Client: The target is the VapC45 PIN like domain-containing protein from Hyphomicrobiales.

Target sequence: MKLLVDHNLSPAIARALQPLYPDHTFQALKDRFPPDTSDVDWMTELDRESGWAVLTKDLRIQSRPHERLALDRSKIVFFFLEGAWRKYSVPEAAARLIRLVPLMAKTVDIADRGRFALPINAGSKLRPHRD

Starting nanobody, numbered sequentially along the chain: DVQLQESGGGSVQAGGSLTLSCTASGLDFRRYIMGWYRQAPGKERELIATIASRGFPVYKDSVQGRFIITRDNTGDNTKSTVTLQMNRLKPEDTAVYYCNTLDRRTGEETWGQGTRVTVSS

This is the structural model for those sequences.
């Protein structure tokens, strides 16, 4: 699995996960792309490579047709950190994410695209993200 | 101030090709998303192709594989030319085509005057 950590999350999350899962790739959006990279550009660039997913609190993709078209055409899996996730410190979020990497990797293996709410506990099921 | 200049268009028989061009000037194009909309008679204006500064195109399903959008920026990013190569044209492609720019910083859009494309069977 290749996981991009969105700019609304700490880059430290990607850096903490990488040593524990050497067979996966974890990158922060802030570290991979220039700070003014459009959503159209980074989504289309990720879509050129298979196996990318995005971890985010929300998609800051506006309702603008250009960004919506890029999102709709992309083959990217999105994992959303909703509800109780918003209250966790960076170390606590990272500790929980360590246990969830296998679930995320399995989802990326079987889905070309999708928007999923990531559960708090690794034994729980993924649920569809509601817009 | 963004200035748009469109060119191309006209009439062609089904199966033919046309090239539309749009030159935008007076901005830093690294911040701008460019695209082509079309409006067929009696229908809503629809985005059919878009391209941001890194030059990777995105297409609506109805034109994927037939239309090619490309973007060429000047070295100082004060001008950008977007080209829409329209191949294997169908009567359903008959519309007024509009060049569009979106400033990602402000959300402001600039529109071309519209270029008529007519495809006869």
């Amino acid at each position: 699995m290749k996981l991009l950590v969105d700019h609304n999350l700490s880059p430290a999350i990607a850096r903490a996960l990488q040593p524990l899962y050497p067979d996966h790739t974890f990158q922060a959006l802030k570290d991979r792309f220039p700070p003014d990279t459009s959503d159209v550009d980074w989504m289309t660039e990720l879509d050129r490579e298979s196996g990318w997913a995005v971890l985010t609190k929300d998609l800051r993709i506006q309702s603008r047709p250009h960004e919506r078209l890029a999102l709709d055409r992309s083959k990217i899996v999105f994992f959303f950190l909703e509800g109780a996730w918003r209250k966790y410190s960076v170390p606590e979020a990272a500790a929980r994410l360590i246990r969830l990497v296998p679930l995320m990797a399995k989802t990326v293996d079987i889905a070309d695209r999708g928007r999923f709410a990531l559960p708090i506990n690794a034994g729980s099921k993924l649920r569809p993200h509601r817009d | 101030d963004v200035q748009l200049q469109e060119s191309g268009g006209g009439s062609v028989q089904a199966g033919g090709s046309l090239t539309l061009s749009c030159t935008a000037s007076g901005l830093d194009f690294r911040r701008y998303i460019m695209g082509w909309y079309r409006q067929a008679p009696g229908k809503e204006r629809e985005l059919i192709a878009t391209i941001a500064s890194r030059g990777f195109p995105v297409y609506k399903d109805s034109v994927q594989g037939r239309f090619i959008i490309t973007r060429d920026n000047t070295g100082d990013n004060t001008k950008s030319t977007v080209t829409l190569q329209m191949n294997r044209l169908k009567p359903e492609d008959t519309a007024v085509y509009y060049c569009n720019t979106l400033d990602r910083r402000t959300g402001e859009e600039t529109w071309g005057q519209g270029t008529r494309v007519t495809v006869s069977s």

Consultant: All structures and binding effects here come from prediction, so they are presumably sensible estimates, but none is a measurement.

Client: What does R30S+S53A+V58D do to the binder? Its Ser53 hydrogen-bonds to target Asp41, Val58 rests against target Leu69, Ala70 and Arg73, and Arg30 grazes target Asp36.

Consultant: It badly underperforms the parent, our best design so far, in silico. No reliable pose emerges. Putting a charge against Leu69 and Ala70 could be costly, though the three swaps cannot be separated.

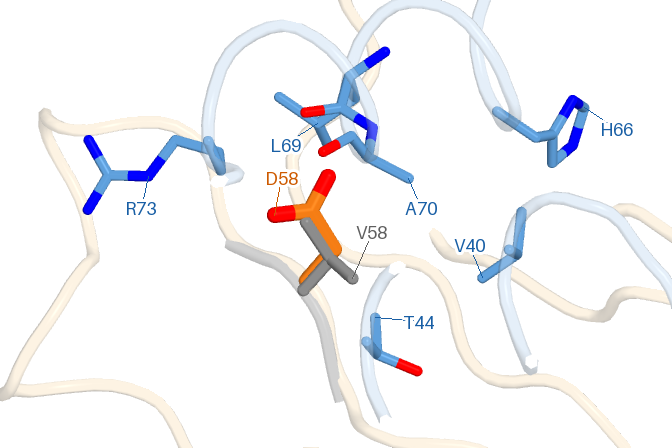
V58D overlaid on the parent's pose near target Leu69, Ala70 and Arg73, with the old side chain gray, the new one orange and target residues blue. These views use one predicted model apiece and draw its polar contacts as dashes; the text goes by what most predictions agree on, which may be fewer bonds.

Client: And A52I+F56E+D103V? In CDR2, Ala52 touches target Val40 and Phe56 lies against target Arg48. Asp103 has no lasting contact.

Consultant: Predicted affinity decreases sharply, and the placement becomes uncertain. Isoleucine may crowd Val40, or Glu56 may be repelled by the target's Asp41 and Glu45.

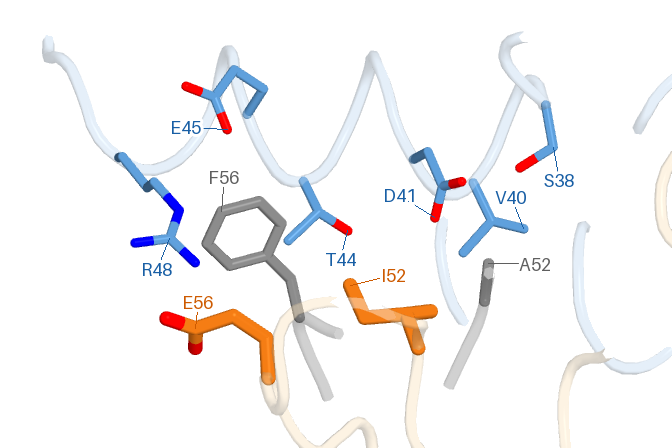
A52I and F56E with target Val40, Asp41, Glu45 and Arg48.

Client: How about T50R+G55K+L102S? Thr50 and Leu102 both touch target His66, Leu102 also meets target Arg64, and Gly55 brushes target Asp41.

Consultant: This underperforms by a wide margin in silico, with no dependable complex. Perhaps arginine is too long to fit beside His66, while serine is too short to cover it.

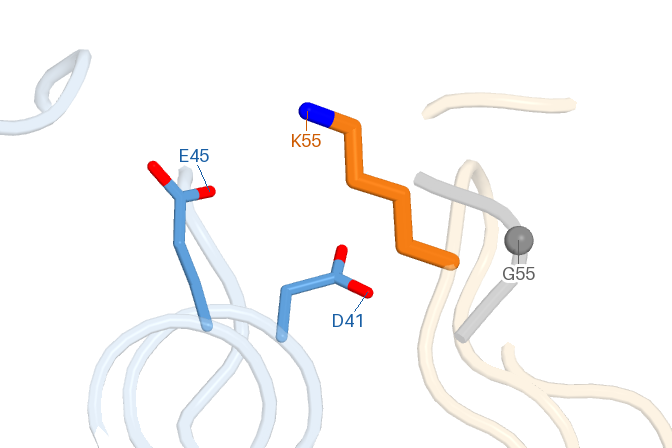
G55K overlaid on the parent's pose near target Asp41 and Glu45.

Client: What about Y59W alone? Tyr59 in CDR2 makes a backbone hydrogen bond to target Arg73.

Consultant: There is a large decrease in predicted affinity, and the pose is unresolved. Tryptophan has the same backbone, so that contact doesn't explain it. The larger ring might disturb the loop's shape.

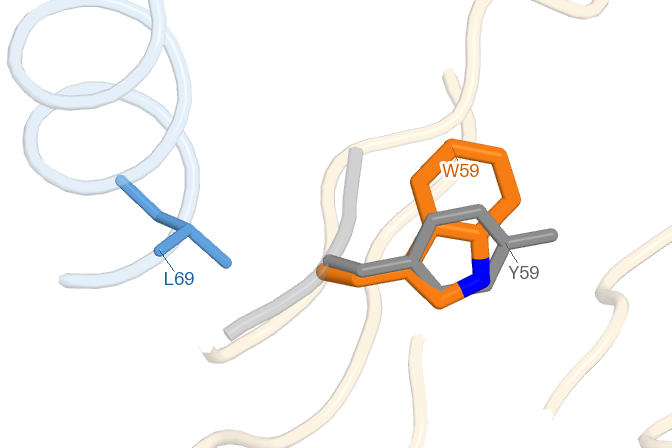
Y59W with target Leu69.

Client: And L102E, changing the CDR3 leucine that sits against target Arg64 and His66?

Consultant: It strongly outperforms in silico and becomes the parent. Glu102 keeps both contacts. Binder Thr50 gains a hydrogen bond to His66 and touches target Leu69, and binder Arg104 gains a backbone hydrogen bond to Arg64, while binder Tyr37 leaves His66. An acid plausibly suits the neighboring arginine and histidine, despite the like charge of target Glu67 nearby.

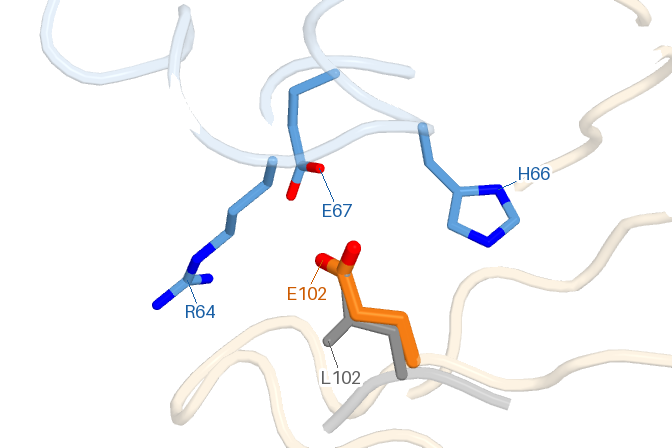
L102E with target Arg64, His66 and Glu67.

Client: What happens with T50V? Thr50 now hydrogen-bonds to target His66 and contacts target Leu69.

Consultant: Predicted affinity decreases, so threonine stays. Val50 touches both residues plus target Val40, but cannot make the hydrogen bond, and binder Glu102 bonds to His66 instead. Since valine and threonine are similar in shape, the hydroxyl probably matters.

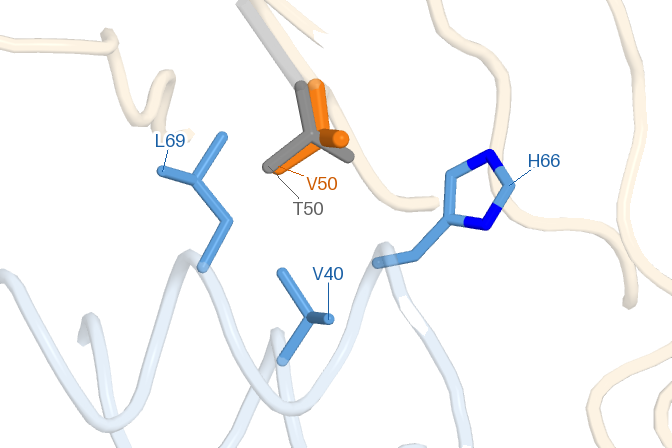
T50V with target Val40, His66 and Leu69.

Client: Take F56L+N100R+E102D. Phe56 contacts target Arg48, Asn100 hydrogen-bonds to target His66, and Glu102 lies against His66 and target Arg64.

Consultant: In silico it underperforms heavily, yielding no trustworthy pose. Two swaps alter the surroundings of His66, replacing a small hydrogen-bonding partner with a long cation and shortening the acid. Either could contribute.

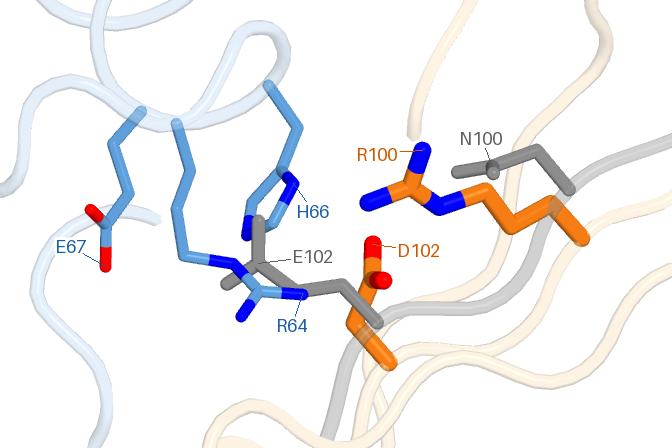
E102D and N100R with target Arg64, His66 and Glu67.

Client: And G35Q+T50S+E102P? All three positions border target His66: Gly35 lightly, Thr50 with a hydrogen bond, and Glu102 through its packing.

Consultant: Predicted affinity decreases steeply, with no clear docking arrangement. Glutamine may need room that glycine leaves open, and proline could reshape CDR3 as well as removing the charge.

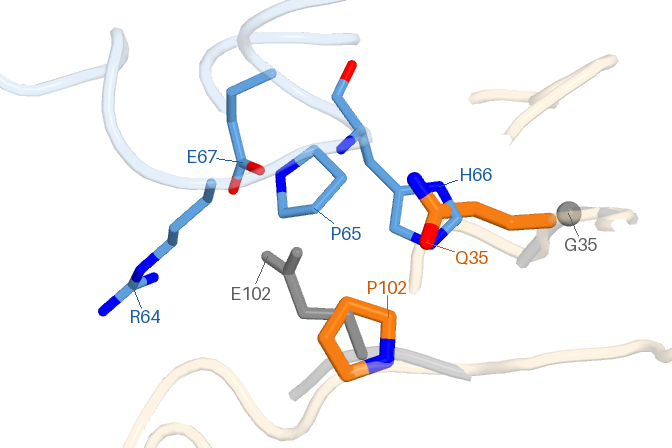
E102P and G35Q overlaid on the parent's pose near target Arg64, Pro65, His66 and Glu67.

Client: What does S53F do? Ser53 hydrogen-bonds to target Asp41.

Consultant: That single swap greatly underperforms in silico, leaving the pose undetermined. A bulky, nonpolar ring is probably a poor neighbor for the carboxylate and cannot replace the bond.

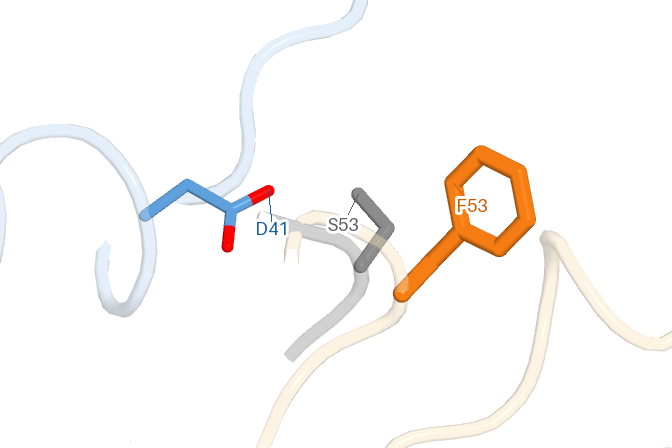
S53F with target Asp41.

Client: How does G35D+S53N+E102R fare? Gly35 skims target His66, Ser53 bonds to target Asp41, and Glu102 meets His66 and target Arg64.

Consultant: A large decrease in predicted affinity follows, without a credible complex. Arg102 would bring a positive charge near Arg64, and Asp35 would add bulk and charge beside His66, but neither is tested alone.

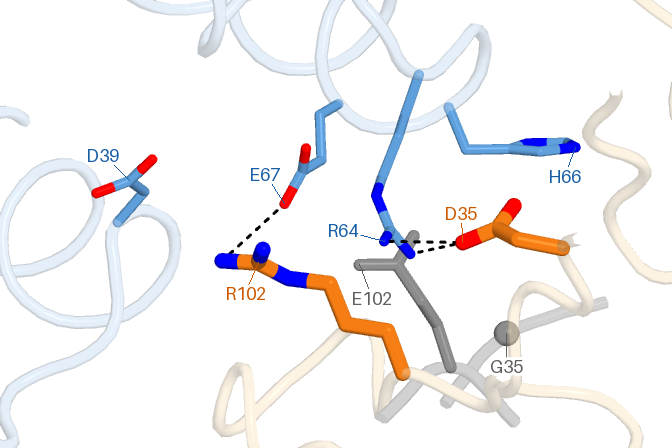
E102R and G35D with target Asp39, Arg64, His66 and Glu67.

Client: And G35Y+S53N+Y59F? Gly35 is at the edge of target His66, Ser53 bonds to target Asp41, and Tyr59's backbone bonds to target Arg73.

Consultant: It underperforms severely in silico and finds no convincing placement. Tyrosine at a glycine position is an obvious suspect for crowding, though Asn53 or the missing hydroxyl at 59 could also matter.

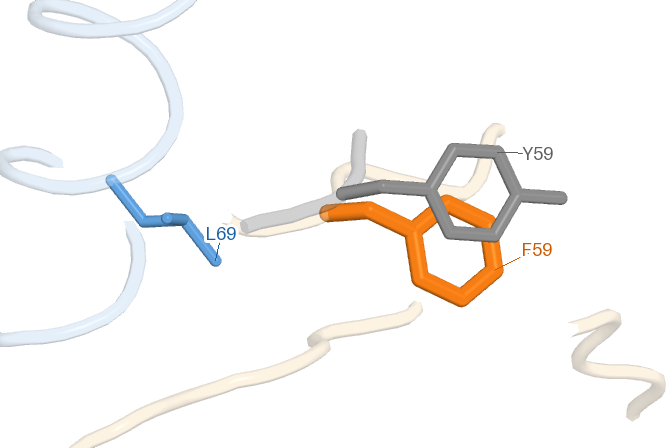
Y59F with target Leu69.

Client: What about I33L+A52T+F56S? Ile33 in CDR1 touches target Ser38, Val40 and His66. Ala52 also touches Val40, and Phe56 rests on target Arg48.

Consultant: Predicted affinity increases, and all three carry forward. Leu33 keeps Val40 and His66, and Thr52 keeps Val40. Both Thr52 and Ser56 hydrogen-bond to target Asp41, while binder Ser53 and Arg54 lose their hydrogen bonds to it. Two small hydroxyl side chains may hold that carboxylate better, although the gain belongs to the set.

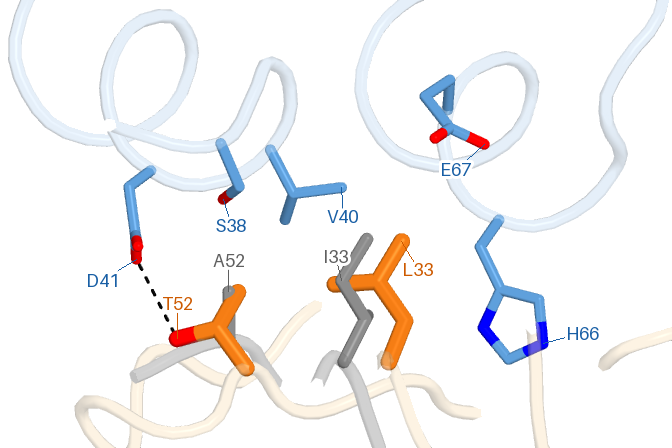
I33L and A52T with target Ser38, Val40, Asp41, His66 and Glu67.

Client: And S53A+P57T+G107D? Ser53 and Pro57 have no steady contact now, and Gly107 in CDR3 only grazes target Arg64.

Consultant: The variant outperforms in silico and is the new parent. Asp107 forms salt bridges with target Arg60 and Arg64, the likeliest source of the gain, though it isn't isolated. Ala53 and Thr57 make no lasting contact, and Ser53 was presumably dispensable once it had left target Asp41. Binder Ser56 now nestles against target Asp41 and Thr44, and binder Thr50 reaches target Val40, while binder Glu102 and Arg104 release Arg64.

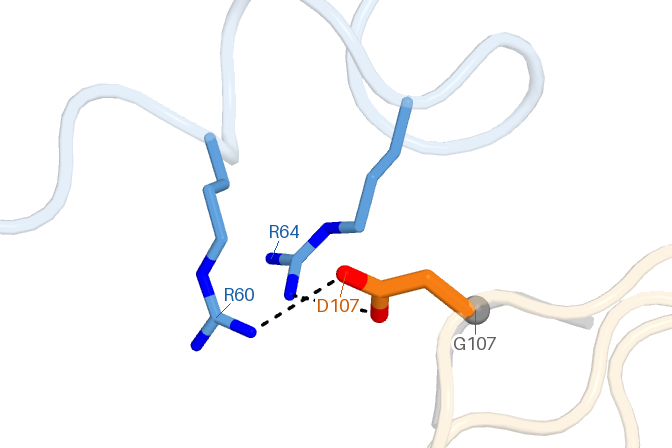
G107D with target Arg60 and Arg64.

Client: What comes of G35R+R54Q+R104K? Gly35 brushes target His66, and Arg54 leans on target Asp41. Arg104 hydrogen-bonds to the backbone of target Asp36 and touches target Ser38.

Consultant: Predicted affinity decreases drastically, and no pose is well supported. Every replacement of Gly35 has fared this way, always alongside other swaps, which hints at limited space. Losing two arginines beside an acidic stretch may also hurt.

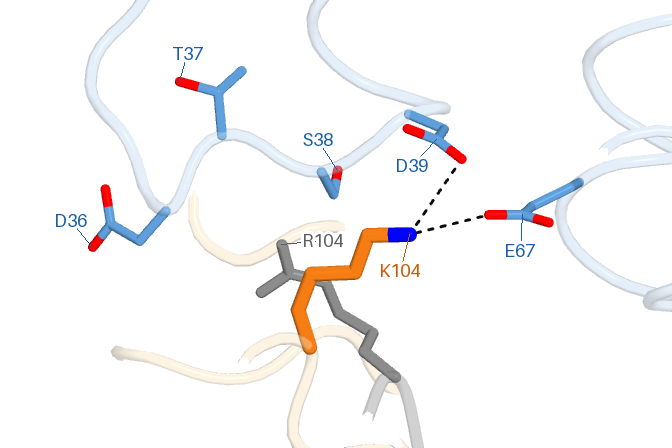
R104K with target Asp36, Thr37, Ser38, Asp39 and Glu67.

Client: And L33I, restoring the original residue? Leu33 contacts target Val40 and His66.

Consultant: It performs about the same in silico, so the parent keeps leucine. Ile33 holds His66 but loses Val40, and binder Glu109 slips off target Pro65. Either side chain seems adequate, which suggests that the earlier gain with I33L owed more to its two CDR2 companions.

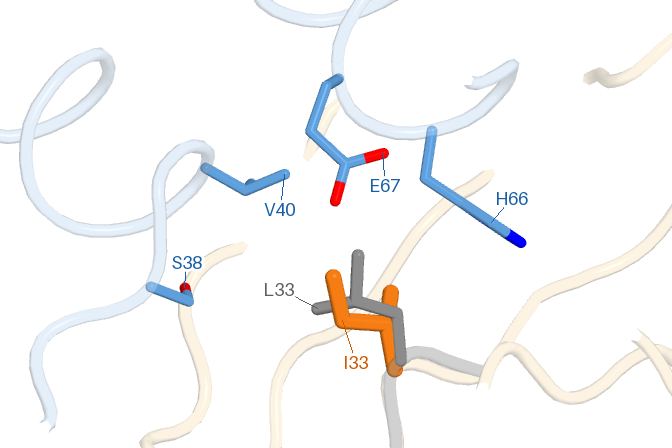
L33I with target Ser38, Val40, His66 and Glu67.

Client: How about T57P+E102Y+R104H? Thr57 has no steady partner, Glu102 touches target His66 near target Glu67, and Arg104 engages target Asp36 and Ser38.

Consultant: This underperforms in silico and is set aside. Tyr102 keeps His66 and hydrogen-bonds to Glu67, His104 preserves the bond to Asp36's backbone, and Pro57 stays clear of the target. However, packing is lost between binder Thr50, Ser56 and Asp107 and target Val40, Asp41 and Arg64, respectively. The new rings may shift the fit, so relieving a like-charge pairing is no guarantee of improvement.

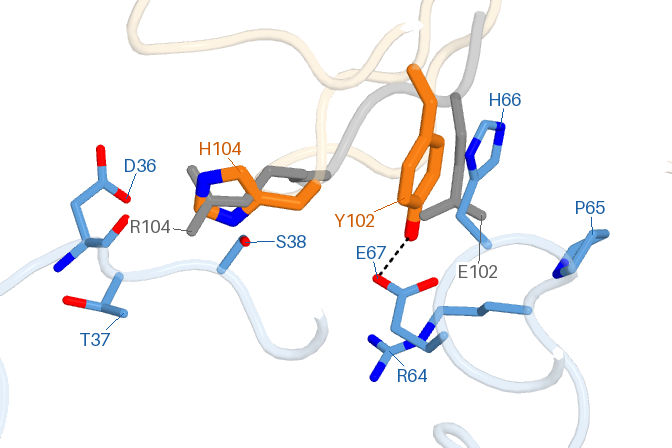
R104H and E102Y with target Asp36, Ser38, His66 and Glu67.

Client: And T50S+T52N+V58I? Thr50 and Thr52 both touch target Val40 and hydrogen-bond to target His66 and Asp41, respectively. Val58 sits against target Leu69, Ala70 and Arg73.

Consultant: Predicted affinity decreases greatly. Ser50 and Asn52 keep those hydrogen bonds, and Ile58 keeps its neighbors, but neither 50 nor 52 touches Val40 any longer. Binder Ser56 also loses Asp41, although binder Arg54 gains a salt bridge to it. The threonines' methyl groups may provide packing that hydrogen bonds alone cannot replace.

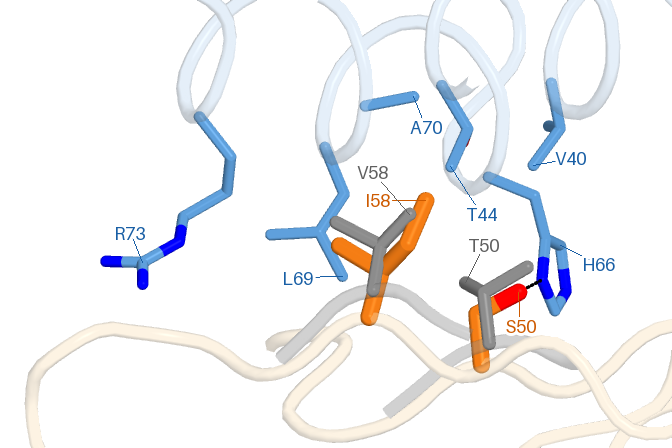
V58I and T50S with target Val40, His66, Leu69, Ala70 and Arg73.

Client: Which design is best overall?

Consultant: The one carrying I33L+A52T+S53A+F56S+P57T+L102E+G107D. It far outperforms the start in silico, with a confidently predicted interface.

Its sequence: DVQLQESGGGSVQAGGSLTLSCTASGLDFRRYLMGWYRQAPGKERELIATITARGSTVYKDSVQGRFIITRDNTGDNTKSTVTLQMNRLKPEDTAVYYCNTEDRRTDEETWGQGTRVTVSS

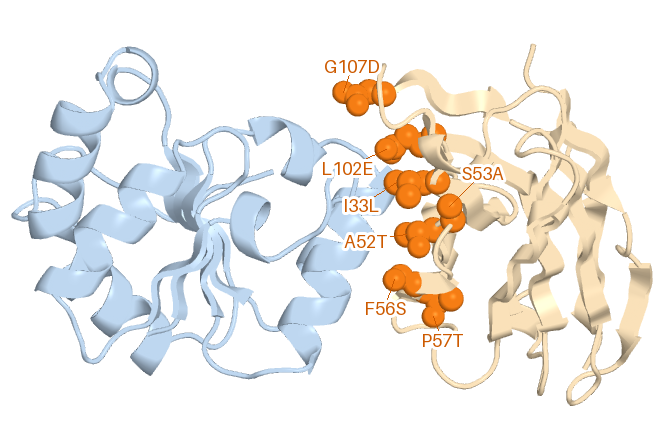
The whole final complex, with the target pale blue, the binder pale orange and side chains that differ from the start as orange spheres.

Client: What does this target want from a binder?

Consultant: The predictions favor surrounding target His66 with both nonpolar and polar side chains: binder Leu33 or Ile33, Leu47 and Glu102 for packing, and Thr50 and Asn100 for hydrogen bonds. At target Val40 and Asp41, they favor small hydroxyl residues, with binder Thr52 meeting both and Ser56 bonding to the acid.

Binder Val58 supplies a compact nonpolar contact for target Leu69 and Ala70. The target's arginines pair with acids, Arg60 and Arg64 with binder Asp107 and Arg73 with binder Asp61, while binder Arg104 holds the target's Asp36 loop.

On the binder, the predictions argue against phenylalanine at 53, tryptophan at 59 and losing the hydroxyl at 50. More tentatively, since these swaps only came in groups, they argue against enlarging Gly35, putting charges at 50 or 58, and replacing Glu102.